Variants of a minibinder against an HK97 gp10 family phage protein

The starting design was a helical minibinder of 92 residues that sat against a mostly helical surface of its target, an HK97 gp10 family phage protein.

Target sequence: MELDDALDQWLRNVNKLVPNVKQRQKITLVGAEVYKTRLHDITKAKHYDENHKDTSQVTHLADSIEVSGTNIDYIRDGTSLVGFTKKGINHGRIARILNDGTKFIPGDHFVEDARRSSRQAVLAAQYAEYQRLLKGGN

Starting design: MSLEELAEEYDKKMKRKPKPPKNLKELIERAEKLEKNEEEIIKSYKEYGLGFLLETLQFVFIKRLIQGDPNAEKRLKKAVKAIKEFIKKEEQ

Predicted structure:
Amino acid sequence: MELDDALDQWLRNVNKLVPNVKQRQKITLVGAEVYKTRLHDITKAKHYDENHKDTSQVTHLADSIEVSGTNIDYIRDGTSLVGFTKKGINHGRIARILNDGTKFIPGDHFVEDARRSSRQAVLAAQYAEYQRLLKGGN
Amino acid sequence: MSLEELAEEYDKKMKRKPKPPKNLKELIERAEKLEKNEEEIIKSYKEYGLGFLLETLQFVFIKRLIQGDPNAEKRLKKAVKAIKEFIKKEEQ
């Protein structure tokens, strides 16, 4: 049957384009950049003090956000990470305190909010990159 | 004839009006519903047509691959088999 055969052919073609490690890295990287942008914006909106701008020795929390093309063990397995890097001070610890809170001050969970609010845009970017790679990556 | 054209012809034959997703948010929501169970596949097919069901299934497949689901291919094959079985019954 023509439709039945076309469905089987479609399935075989999709299977041929399972991303290898390099292709998966490209897909996760585009998603990570979307999340980084959102995390930067929400960090700036909630935790940026305009009276304490960047100095030559200290970077503001929002400006410490970077993308890494590795997993948490520094292995290039196709994953990408987004996090607060140490630039003069331990921005990761500061972000955790602000996000999770302390015994005396409730956290605002801005990192989870950034992840949740960017989820659809991340998935859309990843899908668009996969489609580009499916068509030969030009 | 492409799969997209064949799916469109089949939707016309069955008097279904294809419903594209309004935006990427709706596409993602459709994908999340299909991830839950096989019953949503046939309901989705009836709701927005074969062509847009197949688009949604491709999205689900890629999402699972990126997330490292070792069963992504098996789940896609199962979904296509369910569609083919329903089409056979519907044509009778």

The binder's helices 1 and 5 lay along the target's N-terminal helix, around target Leu3, Leu7, Trp10 and Leu11. Binder helix 2 met the target's C-terminal helix near Gln120 and Leu123, and binder helix 4 spanned both regions. Nothing was measured in a lab: every structure and outcome came from computational prediction.

All replacements were in the binder. Each design was made from and compared with the baseline, meaning the best design so far.

L50F replaced a helix 4 leucine that rested against target Leu3. Predicted affinity stayed about the same, and the baseline stood. The phenylalanine reached target Leu7 as well as Leu3, but binder Val80 lost touch with target Trp10, so the gain and loss may have offset each other.

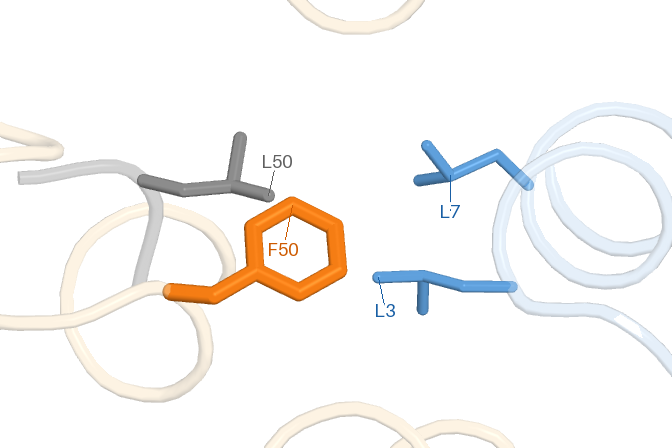
L50F near target Leu3 and Leu7, with the old side chain in gray, the new one in orange and target residues in blue. The close-ups each come from a single predicted structure, whose polar contacts are dashed; the text goes by what most predictions agree on, which may be fewer bonds.

E55A removed a charge from helix 4, where the glutamate had no consistent contact with the target. The modelled interface was no better or worse, and the replacement was not kept. Alanine found no partner either, suggesting that this position contributed little.

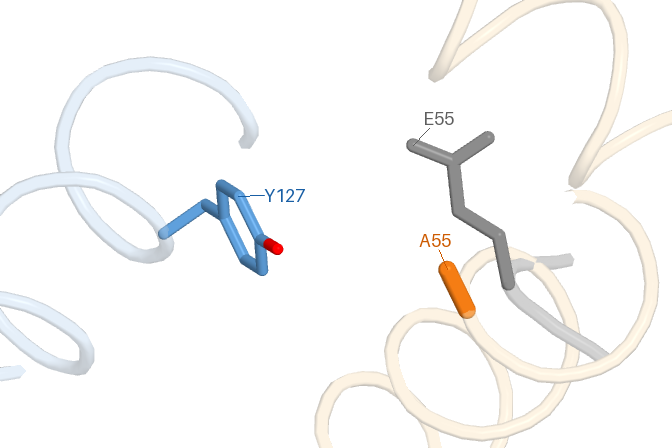
E55A, shown with target Tyr127.

F59E put an acidic side chain in place of a helix 4 phenylalanine that lay against target Tyr127. Predicted affinity fell, so phenylalanine stayed. The glutamate still touched Tyr127 and even hydrogen-bonded to it, but binder Leu24 and Lys25 lost their contacts with target Ala124 and Gln120, respectively. The hydrogen bond was probably poor compensation for removing an aromatic ring and placing a charge among nonpolar groups.

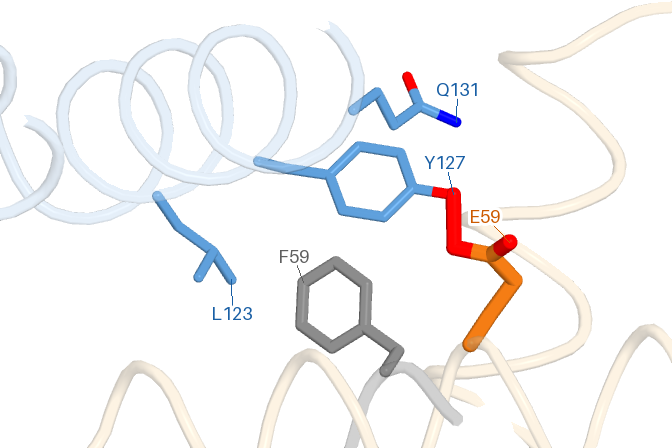
F59E beside target Leu123, Tyr127 and Gln131.

E73Y changed the helix 5 glutamate that hydrogen-bonded to target Asn15. There was no appreciable change in predicted affinity, so the baseline remained. The tyrosine touched target Leu11 and Val14 and hydrogen-bonded to the Leu11 backbone, apparently exchanging one modest set of interactions for another.

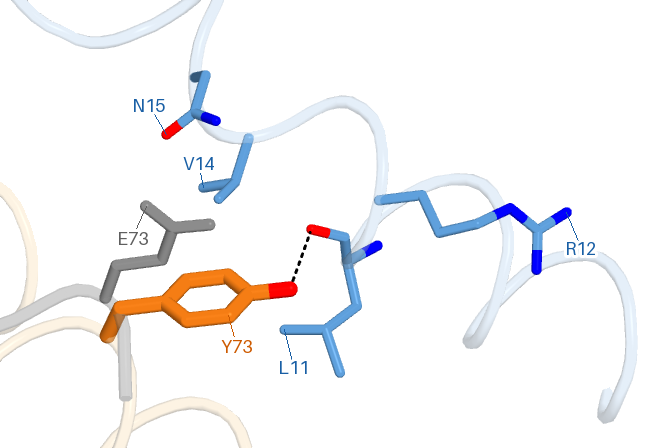
E73Y with target Leu11, Arg12, Val14 and Asn15.

K77M replaced a helix 5 lysine that leaned on target Leu11. The modelled interface held level, and the replacement was set aside. Methionine only grazed Leu11, so the more hydrophobic side chain seemed to bury little extra surface.

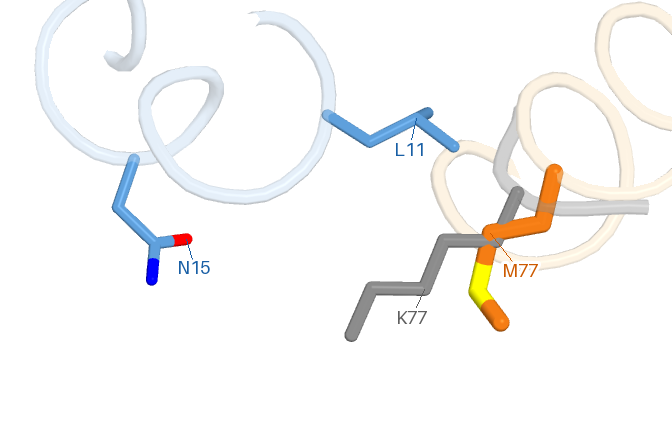
K77M near target Leu11 and Asn15.

L6V, E73L and L76Q came together in one design. Binder Leu6 had touched target Leu3, Glu73 had bonded to target Asn15, and Leu76 had rested on target Trp10 and Leu11. Predicted affinity was much as before, and none was carried forward. Val6 touched target Leu3 and Ala6, while Leu73 merely brushed target Val14 and Gln76 brushed target Trp10. The original side chains appeared dispensable, although opposing effects could have cancelled.

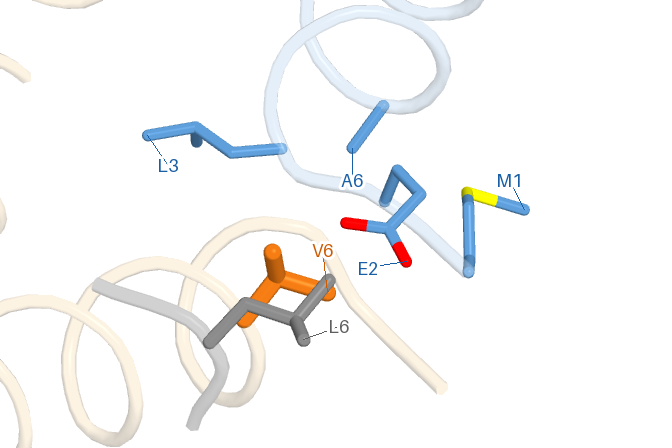
L6V with target Met1, Glu2, Leu3 and Ala6.

K77T put a short, branched residue in place of the lysine beside target Leu11. This left predicted affinity about level and the baseline in place. Threonine kept the Leu11 contact, which suggested that neither the length nor the charge of lysine mattered much here.

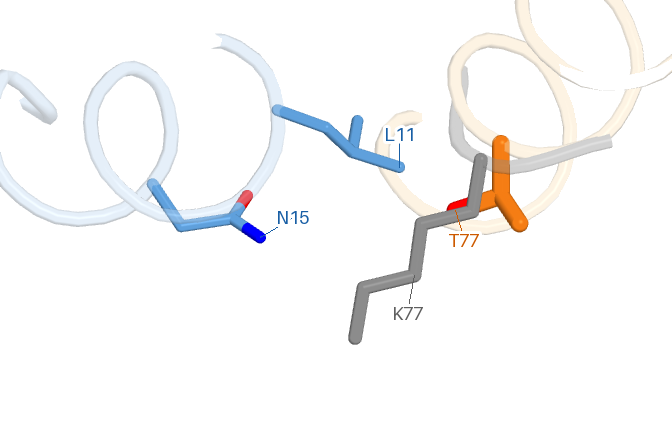
K77T near target Leu11 and Asn15.

I66S introduced a small polar residue in helix 4, where isoleucine had nestled against target Ile27 and Gln126. The modelled interface deteriorated sharply, and the design was dropped. The binder could no longer be placed reliably on the target, so no new contacts could be read. Loss of hydrophobic bulk against Ile27 was a likely cause.

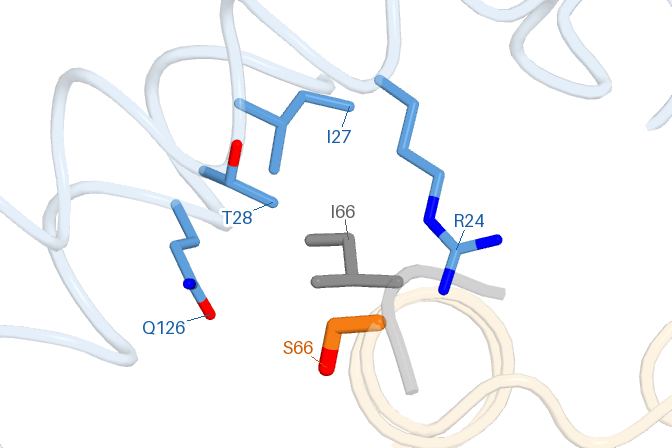
I66S, shown with target Arg24, Ile27, Thr28 and Gln126.

E73K reversed the charge of the residue that hydrogen-bonded to target Asn15. Predicted affinity hardly moved, and the baseline was retained. Lysine also bonded to Asn15, plausibly because the neutral amide of asparagine can both donate and accept hydrogen bonds.

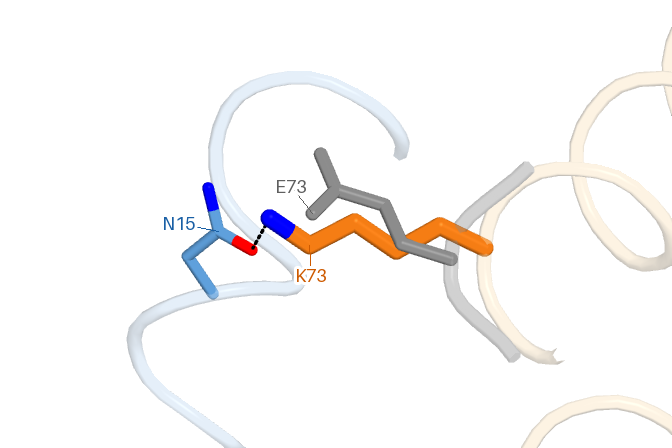
E73K beside target Asn15.

Another design combined E29F, F61V and K77I. Binder Glu29 had skimmed target Gln120, Phe61 had lain on target Val14, and Lys77 had touched target Leu11. Predicted affinity fell, and none was kept. The binder's placement was too uncertain to assign contacts. Losing the ring at position 61 was a plausible cause, but the effects of the three replacements could not be separated.

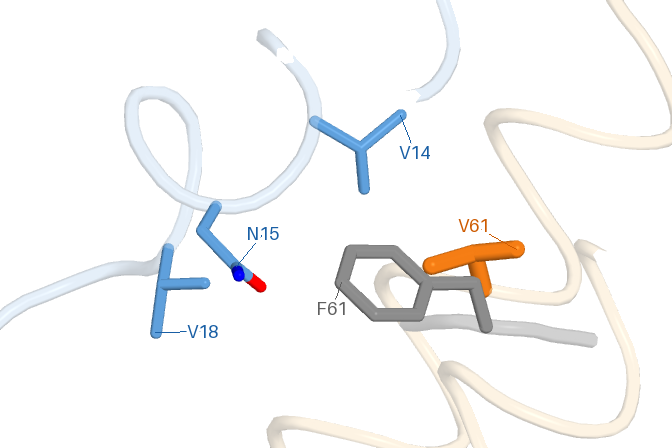
F61V with target Val14, Asn15 and Val18.

I66L exchanged the isoleucine against target Ile27 and Gln126 for its isomer. The modelled interface was about as good as the baseline's, and isoleucine stayed. Leucine kept the Ile27 contact and met target Arg24 instead of Gln126. Taken with the serine result, this suggested that hydrophobic bulk mattered more here than exact shape.

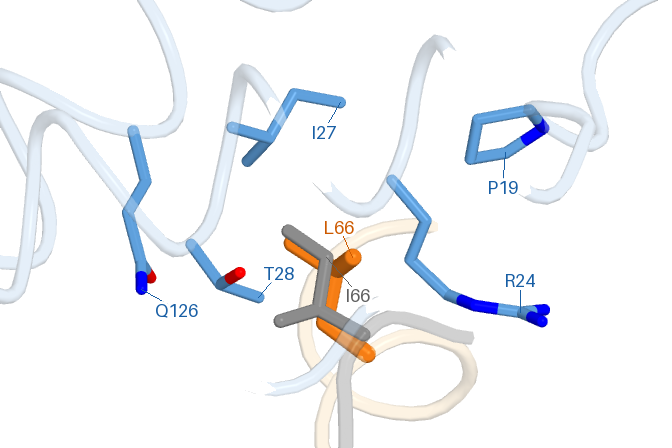
I66L among target Pro19, Arg24, Ile27, Thr28 and Gln126.

A7F enlarged a helix 1 alanine that only just reached target Leu3. Predicted affinity rose, and this design became the baseline. The ring lay against target Leu3, Ala6, Leu7 and Trp10, probably filling space that alanine had left over this hydrophobic face. Elsewhere, binder Gln58 gained contact with target Val14, while binder Lys77 parted from target Leu11 and the hydrogen bond to target Asn15 was lost.

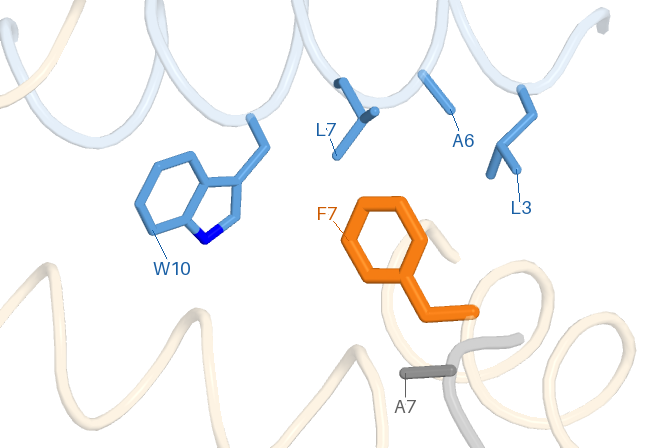
A7F with target Leu3, Ala6, Leu7 and Trp10.

L6V, E29H and E73I were made on the baseline carrying Phe7. There, binder Leu6 touched target Met1, Leu3 and Ala6, Glu29 grazed target Gln120, and Glu73 lay against target Asn15. Predicted affinity held steady, and none of the three was kept. Val6 retained only target Ala6, His29 had no lasting contact, and Ile73 still met target Asn15. The contacts given up at position 6 seemed to be of minor value.

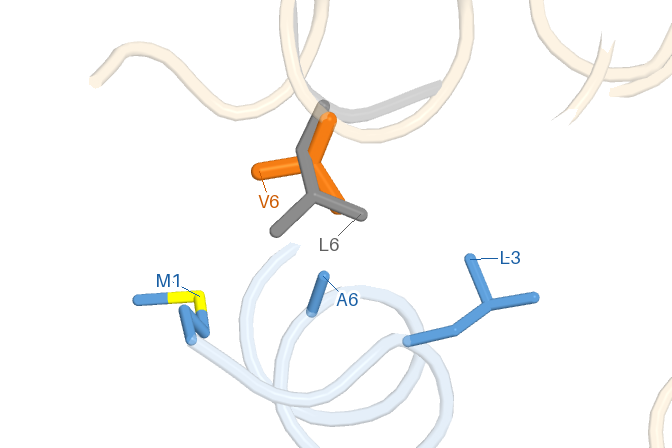
L6V near target Met1, Leu3 and Ala6.

K36L, K63M and F86Y were introduced together. Binder Lys63, in helix 4, had touched target Leu123, whereas Lys36 in helix 2 and Phe86 in helix 5 had no regular partner on the target. The modelled interface improved, and all three joined the baseline. Met63 reached target Leu123, Tyr127 and Tyr130, while Leu36 and Tyr86 still had no partner. Binder Ile62 gained contact with target Val18, and binder Ile66 met target Pro19 and formed a hydrogen bond from its backbone to target Arg24. The contacts pointed to methionine, whose flexible, uncharged chain suits aromatic neighbours, though this design alone could not assign the credit.

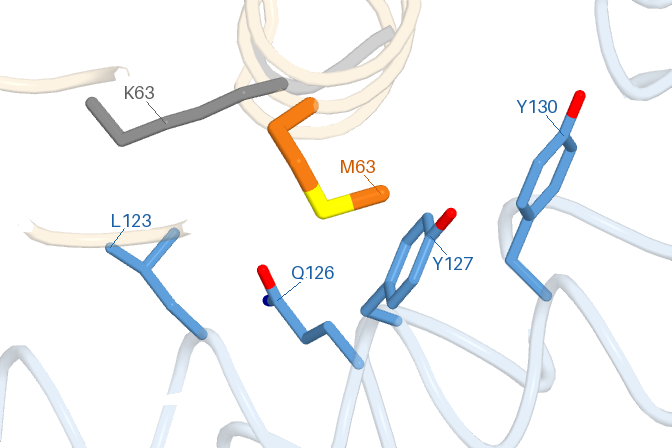
K63M with target Leu123, Gln126, Tyr127 and Tyr130.

G68P replaced a loop glycine that lightly touched target Arg24. The modelled interface deteriorated, and glycine was retained. Proline had no lasting contact with the target, and the bond between the binder's Ile66 backbone and target Arg24 disappeared, while binder Ile62 shifted from target Val18 to Pro19. The rigid proline probably distorted the turn at the end of helix 4.

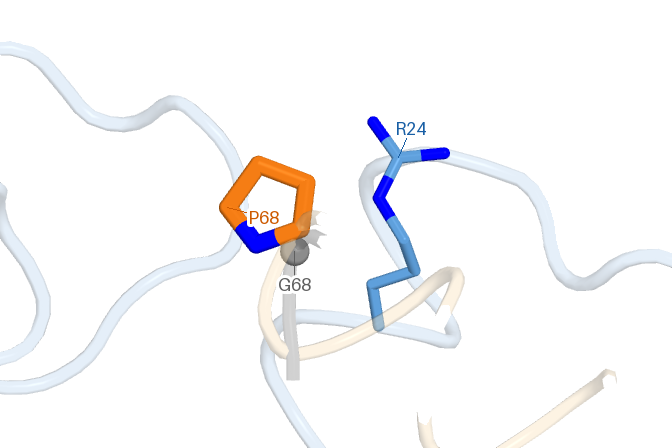
G68P beside target Arg24.

F52S removed a helix 4 ring that made no consistent contact with the target. Predicted affinity was essentially unchanged, and phenylalanine stayed. Serine likewise had no partner, probably because the position lay outside the interface. A new hydrogen bond between binder Glu32 and target Gln120 brought no evident benefit.

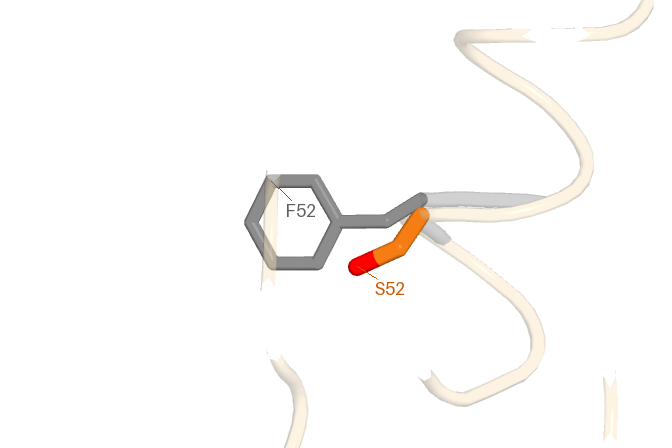
F52S, with no target residue near enough to be drawn.

M63K put lysine back where methionine had touched target Leu123, Tyr127 and Tyr130, leaving binder Leu36 and Tyr86 in place. Predicted affinity fell, so methionine stayed. Lysine kept only Leu123 and brought its positive charge close to target Arg119, and the neighbouring interactions with target Val18, Pro19 and Arg24 that had arrived with methionine were lost. This single replacement isolated a benefit of Met63, likely from fuller packing and the absence of charge repulsion.

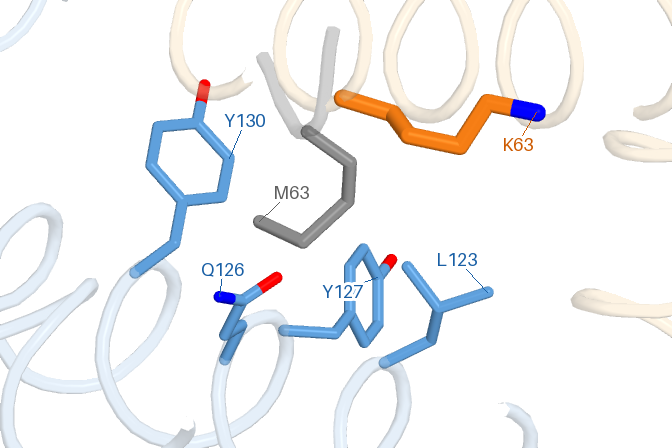
M63K with target Leu123, Gln126, Tyr127 and Tyr130.

E29P, G68D and L76K were combined in one design. Binder Glu29 had no regular partner, Gly68 skimmed target Arg24, and Leu76 rested on target Trp10 and Leu11. Predicted affinity fell steeply, and the baseline stood. Pro29 and Asp68 made no consistent contact, while Lys76 kept target Leu11, lost Trp10 and hydrogen-bonded to Asn15. The binder's backbone bond to target Arg24 was again missing. A proline within helix 2, an altered turn and a charge near hydrophobic residues could each have contributed.

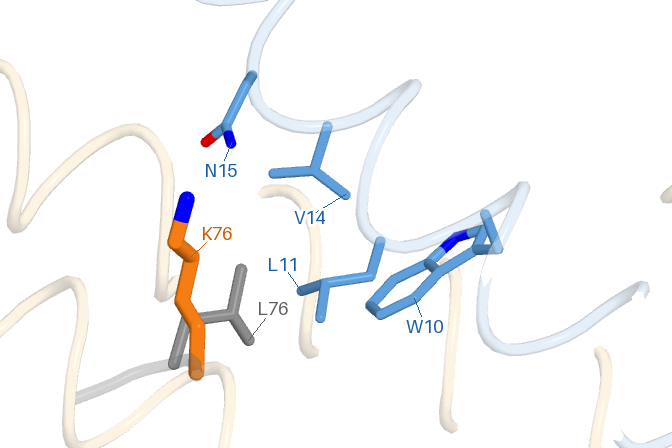
L76K with target Trp10, Leu11, Val14 and Asn15.

The best design overall carried A7F, K36L, K63M and F86Y. Its modelled interface was greatly improved over the starting design's and was predicted with confidence.

Final design: MSLEELFEEYDKKMKRKPKPPKNLKELIERAEKLELNEEEIIKSYKEYGLGFLLETLQFVFIMRLIQGDPNAEKRLKKAVKAIKEYIKKEEQ

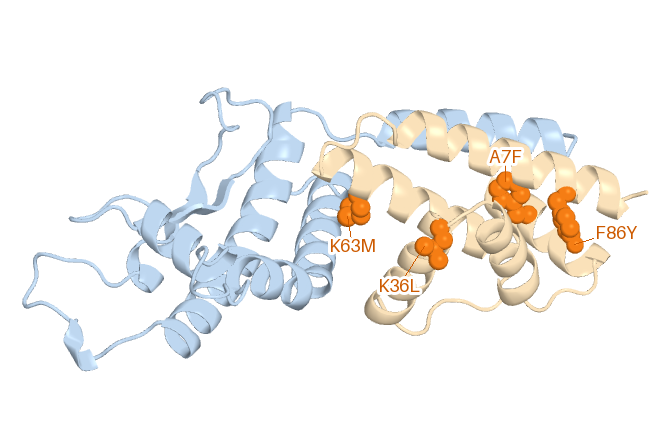
The final complex, with the target in pale blue, the binder in pale orange and side chains that differ from the start as orange spheres.

The predictions favored hydrophobic cover across both terminal helices of the target and the surface between them. On the binder, that meant an aromatic ring at position 7 against target Leu3, Ala6, Leu7 and Trp10; phenylalanine at 59 against target Tyr127; methionine at 63 among target Leu123, Tyr127 and Tyr130; and isoleucine or leucine at 66 against target Ile27. Glycine was preferred at 68, probably to let the nearby backbone bond to target Arg24. Salt bridges from binder Glu32 to target Arg119 and from binder Lys84 to target Asp4 and Asp8 were present but untested, while binder positions 50, 52, 55, 73 and 77 tolerated the single replacements tried. The predictions argued against glutamate at 59, lysine at 63, a small polar residue at 66 and proline at 68.